# Designing a minibinder against a DUF4314 domain-containing protein

The target is a DUF4314 domain-containing protein from Bacillaceae.

Target sequence: MTLTEAEQPTSHTVVNKKIIENIQRLYKKGLQVELLNINDKSINIPVGTKAEVVGTDDQGRIFVKLPTNRIISLHFGQDQFKLGG

Starting binder sequence: SEDEEFARLLINTLKSFAIPIKSLVKEGKYGEKLKELIKVFKELVEFLKEINPEAAKYFEDELERILNQ

Predicted structure:
């Protein structure tokens, strides 16, 4: 009865790693996105701005190039964006 | 708690993944990218079930609403 009490749900580290891996697979270089709401308000970007994915990292950030050639980072859970193109 | 904080992370992540799914469905773009996004969404819901079954149910229903529009 109590012998299995040490069992626990899937590790947060394992789940977070799987999320990051899925993002890296889904957001390959060249993918077009449309920016809807960017949490960092110093990046004054109009709703609907198109951007192109240039890479991702092992922290789950998605780097995109704006029409101005500026590169910014996006993060699921903080920023809102959709596929577009 | 640790679980509560992680549940909030999963919830926010699910909210963000719903956006491209909803957009592709509205545009009628039922290709491989939509299938991949749905698979990821369902996987995250399964992880959320382990710590907040009620929130997981909400996102299961939300996905169904999106796909049956």
């Amino acid at each position: 009865m109590t012998l299995t009490e040490a069992e626990q749900p899937t590790s947060h580290t394992v789940v977070n790693k799987k999320i990051i891996e899925n993002i890296q697979r889904l957001y390959k270089k060249g993918l077009q996105v449309e920016l809807l709401n960017i949490n960092d308000k110093s990046i004054n970007i109009p709703v609907g701005t198109k951007a192109e994915v240039v890479g991702t990292d092992d922290q789950g950030r998605i780097f995109v190039k704006l029409p101005t050639n500026r590169i910014i980072s996006l993060h699921f859970g903080q920023d809102q964006f959709k596929l577009g193109g | 708690s640790e679980d509560e904080e992680f549940a909030r992370l999963l919830i926010n992540t699910l909210k963000s993944f719903a956006i491209p799914i909803k957009s592709l469905v509205k545009e009628g773009k039922y290709g491989e990218k939509l299938k991949e996004l749905i698979k990821v969404f369902k996987e995250l819901v399964e992880f959320l079930k382990e710590i907040n079954p009620e929130a997981a149910k909400y996102f299961e229903d939300e996905l169904e609403r999106i796909l049956n529009q």

All structures and outcomes here are computed rather than measured, and real binding may differ.

1. The first mutant combines S16T and F47E, and its predicted hold on the target is looser. Binder T16 keeps serine's contacts with target F76 and G77 and adds F81. Binder E47 still meets target V15 but loses K18, and the hydrogen bond from binder E43 to target N22 disappears. Losing the aromatic ring may be the cost, though the two replacements cannot be separated here. The starting sequence remains the working design.

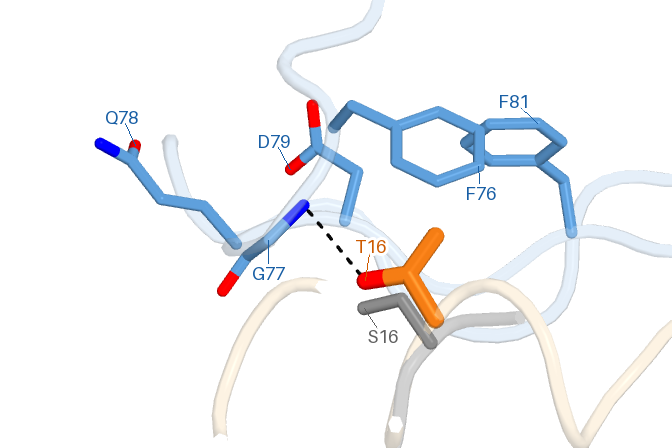
S16T near target F76, G77 and F81, with the old side chain gray, the new one orange and target residues blue. Dashes in these pictures mark polar contacts in a single prediction; some don't hold up in repeat predictions, and the text doesn't count them.

2. S16Q is expected to leave the binder holding the target about as tightly. On the binder's first helix, glutamine still lies against target F76, also reaches F81, and moves its hydrogen bond from the backbone of G77 to that of F81. Binder T13 gains contact with target F76. Trading one hydrogen bond for another may bring little net benefit, and S16 stays.

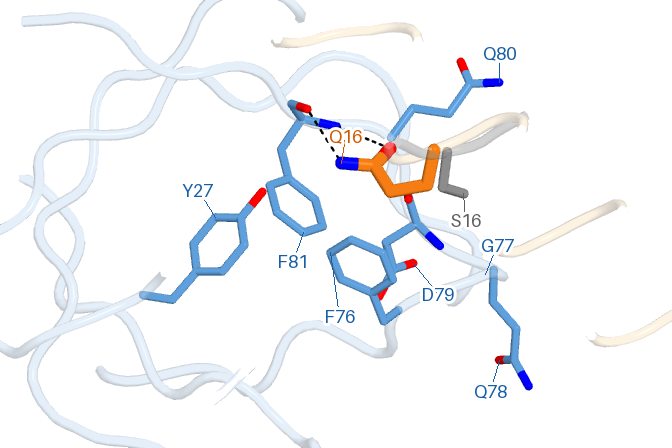
S16Q beside target F76, G77 and F81.

3. In the F47L mutant, the binder's modelled hold is much weaker. Binder F47, on the second helix, rests against V15 and K18 of a target helix, whereas with leucine the binder has no reliable placement. A smaller, branched side chain probably cannot cover this surface as the flat ring does. F47 is kept.

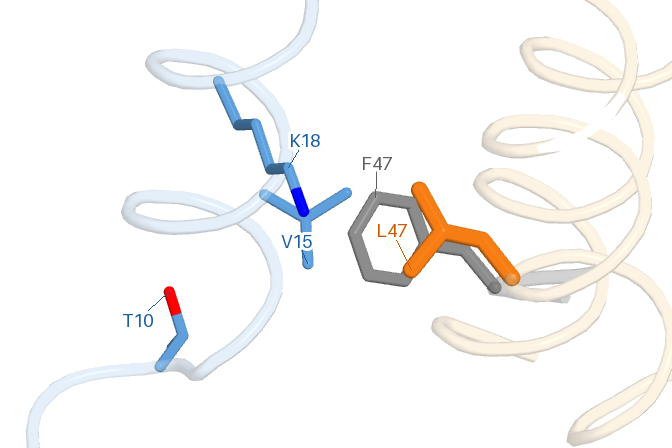
F47L with target T10, V15 and K18.

4. For the binder carrying F17Q, predicted association is strongly disfavored relative to the working design. Binder F17 bridges target L26 and F76 from the first helix, and the mutant yields no convincing complex. A polar amide is presumably a poor partner for these two hydrophobic side chains, and the replacement is dropped.

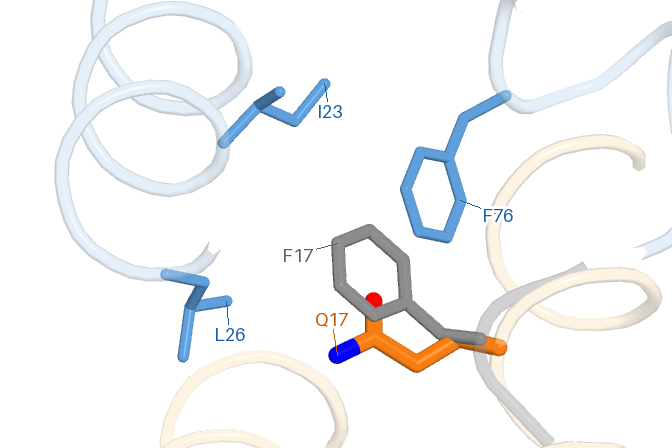
F17Q laid onto the earlier design's pose, near target I23, L26 and F76.

5. The computed effect of P20Y with E43H is a large reduction in binding. Binder P20 only grazes target Y27, F81, K82 and L83, while binder E43 hydrogen-bonds to target N22. The mutant's position is uncertain. Tyrosine may crowd the space around proline, or histidine may fail to replace the hydrogen bond, and neither is kept.

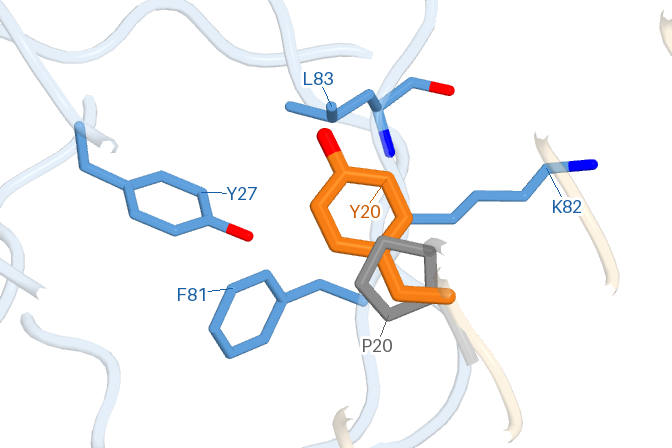
P20Y laid onto the earlier design's pose, among target Y27, F81, K82 and L83.

6. Under L10K, predicted binding is severely impaired. On the binder's first helix, L10 lightly brushes target V15 and I19, whereas lysine lies against I19 and hydrogen-bonds to N16. Meanwhile, binder F17 trades target L26 for I23, and binder F47 loses target K18. The new hydrogen bond seems not to repay the disturbed packing of two aromatic residues, so L10 stays.

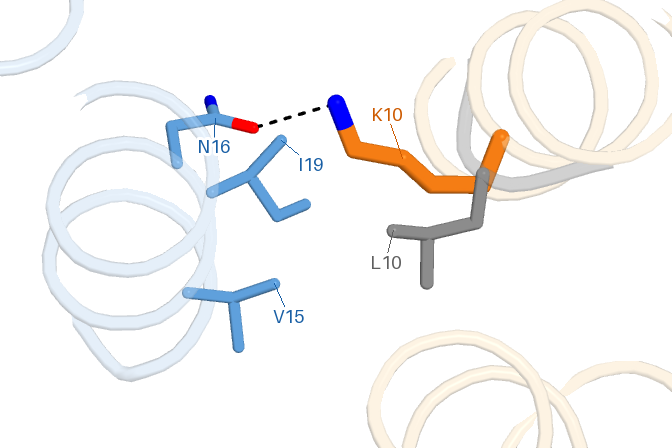
L10K facing target V15, N16 and I19.

7. The next replacement is V40Q, and the expected hold is far looser. On the binder's second helix, V40 sits against target N22 and L26. With glutamine, no dependable arrangement emerges, which suggests that this spot has little tolerance for a longer, polar side chain. The working design is unchanged.

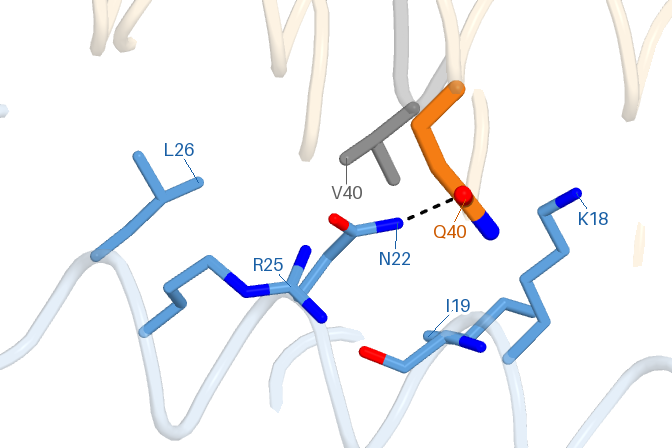
V40Q near target I19, N22, R25 and L26.

8. F47W is predicted to leave the binder attached less tightly. Tryptophan meets target V15 and K18 just as phenylalanine does, so the contacts do not explain the loss. It does less harm than leucine, hinting that ring shape matters, but F47 remains.

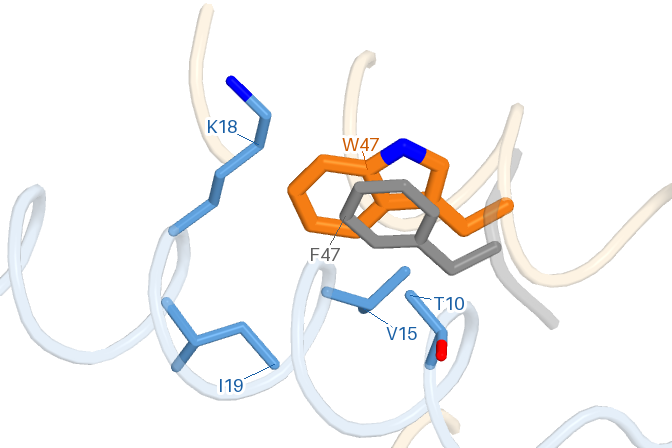
F47W alongside target T10, V15, K18 and I19.

9. In the L44T mutant, the computed hold on the target is stronger. Binder L44, on the second helix, touches target I19, while the smaller threonine makes no consistent target contact. A lost contact does not itself explain a gain, though less bulk may let neighboring residues settle more comfortably. This mutant becomes the working design.

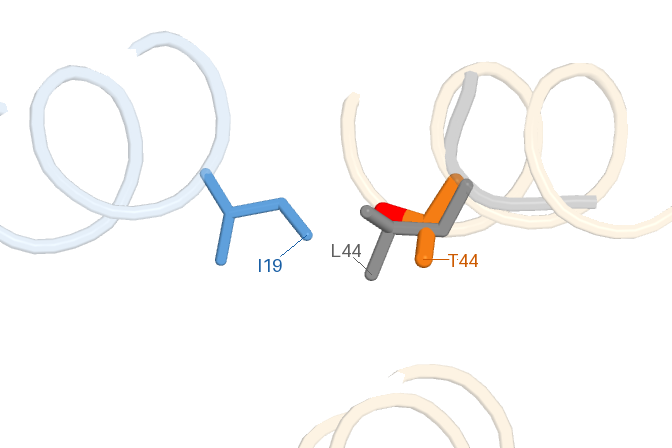
L44T opposite target I19.

10. With S16Q added to the binder carrying T44, predicted association is on par with the working design. Glutamine again keeps target F76, adds F81 and shifts its hydrogen bond from the G77 backbone to the F81 backbone. The exchange looks about even in both backgrounds, and the working design retains S16.

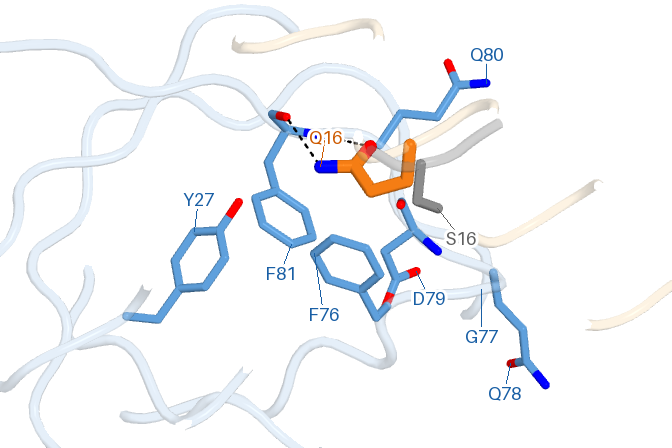
S16Q near target F76, G77, Q80 and F81.

11. The modelled effect of K33W on binding is a steep reduction. Binder K33, on the second helix, hydrogen-bonds to the backbone of target L26 and leans on L83. Tryptophan keeps both contacts and adds target L31, but the binder sits differently. Accommodating the bulky ring may compromise the fit elsewhere, and K33 is kept.

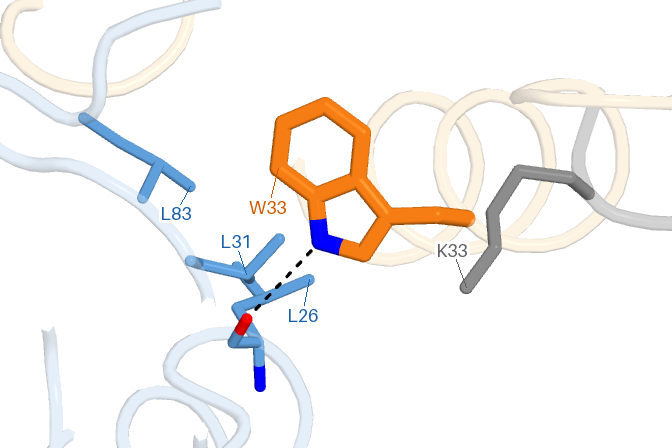
K33W with the old binder laid onto the new pose, beside target L26, L31 and L83.

12. Binding under F6H and L10M is expected to be greatly impaired. On the binder's first helix, F6 covers target H12 and V15, and L10 lies one turn along, close to target V15 and I19. The mutant cannot be placed with confidence. The more polar histidine may weaken this patch, although methionine could also contribute. Both are discarded.

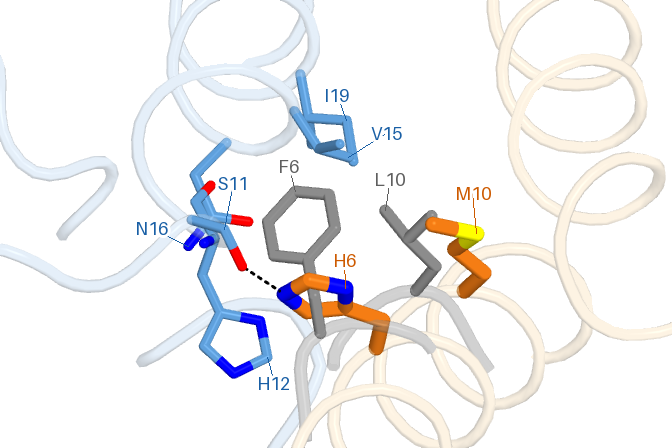
F6H and L10M with target H12, V15, N16 and I19.

13. Pairing F6I with S16W gives a much looser predicted hold. The replacements affect two separate patches: binder F6 against target H12 and V15, and binder S16 against target F76 and G77. With no trustworthy structure for the mutant, losing one ring and forcing in a larger one elsewhere are both possible causes. Neither replacement is retained.

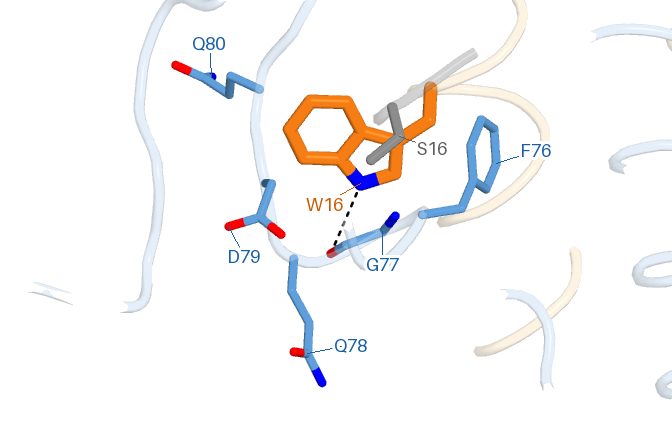
S16W beside target F76, G77 and Q80.

14. E27D is expected to leave binding about as tight as before. Binder E27, on the first helix, only skims target K82, and the shorter aspartate has no lasting target contact. Despite the opposite charges, this pairing appears to contribute little. E27 stays.

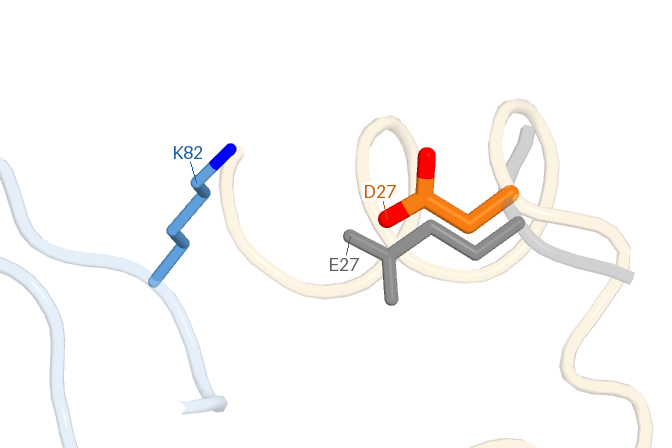
E27D near target K82.

15. In the P20G mutant, the modelled hold is far weaker. In the working design, binder P20 rests on target L83, whereas glycine merely brushes K82. Binder F17, I19 and F47 gain contacts with target I23, L36 and I19, respectively. However, binder S16 and F17 both lose target F76, and the hydrogen bond to target G77 goes too. Proline's compact, rigid ring may set how the first helix meets this loop, and it is kept.

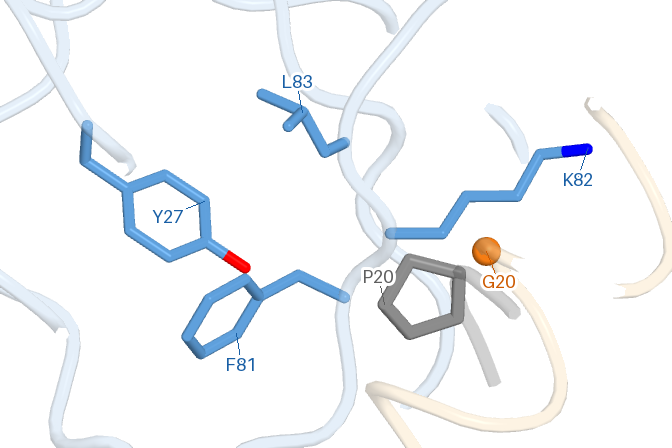
P20G among target Y27, F81, K82 and L83.

16. For the binder carrying F6Y and E50K, computed association is heavily disfavored. Binder Y6 keeps target H12 but gives up V15 for N16, with which it forms a hydrogen bond. On the second helix, binder K50 loses glutamate's hydrogen bond to target T10. Either the lost hydrophobic contact or the lost hydrogen bond could be responsible, and the mutant is set aside.

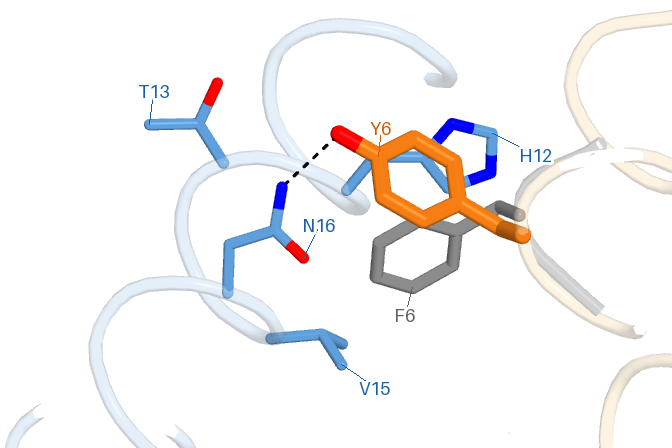
F6Y facing target H12, V15 and N16.

17. The predicted effect of S16Q with V40A is an improvement in binding. Binder Q16 again touches target F76 and F81, bonding to the backbone of F81 instead of G77. Binder A40 keeps valine's contact with target N22 but releases L26. Because S16Q alone is neutral in this background, the gain seems to need A40, either by itself or together with Q16. A small side chain may let the helices fit together better, consistent with the poor result for V40Q. Both replacements are carried forward.

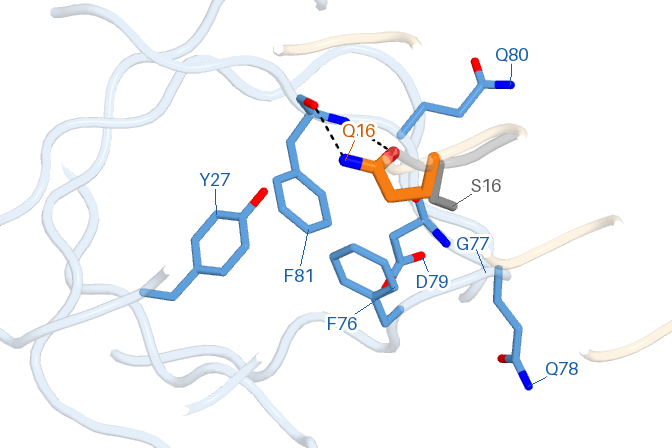
S16Q with target Y27, F76, G77 and F81.

The best design overall carries S16Q, V40A and L44T. It is predicted to bind better than the starting design, and its interface is modelled with confidence.

Final binder sequence: SEDEEFARLLINTLKQFAIPIKSLVKEGKYGEKLKELIKAFKETVEFLKEINPEAAKYFEDELERILNQ

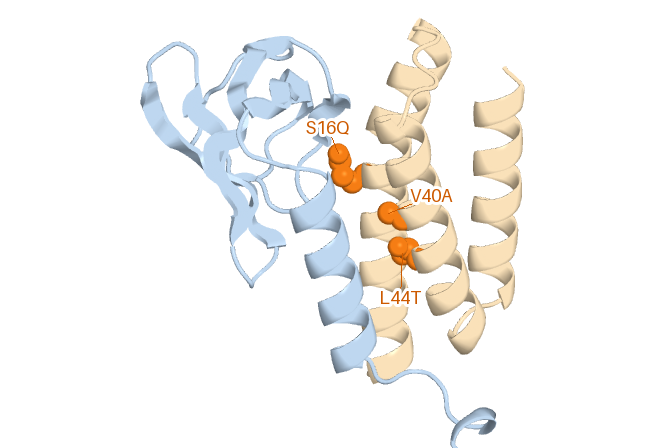
The whole final complex, with the target pale blue, the binder pale orange and the side chains changed by S16Q, V40A and L44T as orange spheres.

The predictions favor a binder with three phenylalanines: F6 against target H12 and V15, F17 across target L26 and F76, and F47 against target V15 and K18. Single replacements support F17 and F47, while the case for F6 rests on double mutants. They also favor keeping the binder's hydrophobic L10, its rigid P20 against target L83, and K33 reaching the backbone of target L26.

Around this packing, binder D3, E43 and E50 hydrogen-bond to target H12, N22 and T10, respectively, though none is tested alone. Binder position 16 accepts serine or glutamine, each bonding to target backbone. Facing the target helix, the predictions favor smaller side chains: threonine at binder position 44 and, alongside Q16, alanine at 40. They disfavor a positive charge at binder position 10, glutamine at 17 or 40, glycine at 20, tryptophan at 33, and leucine or tryptophan at 47, even where the replacement adds a contact.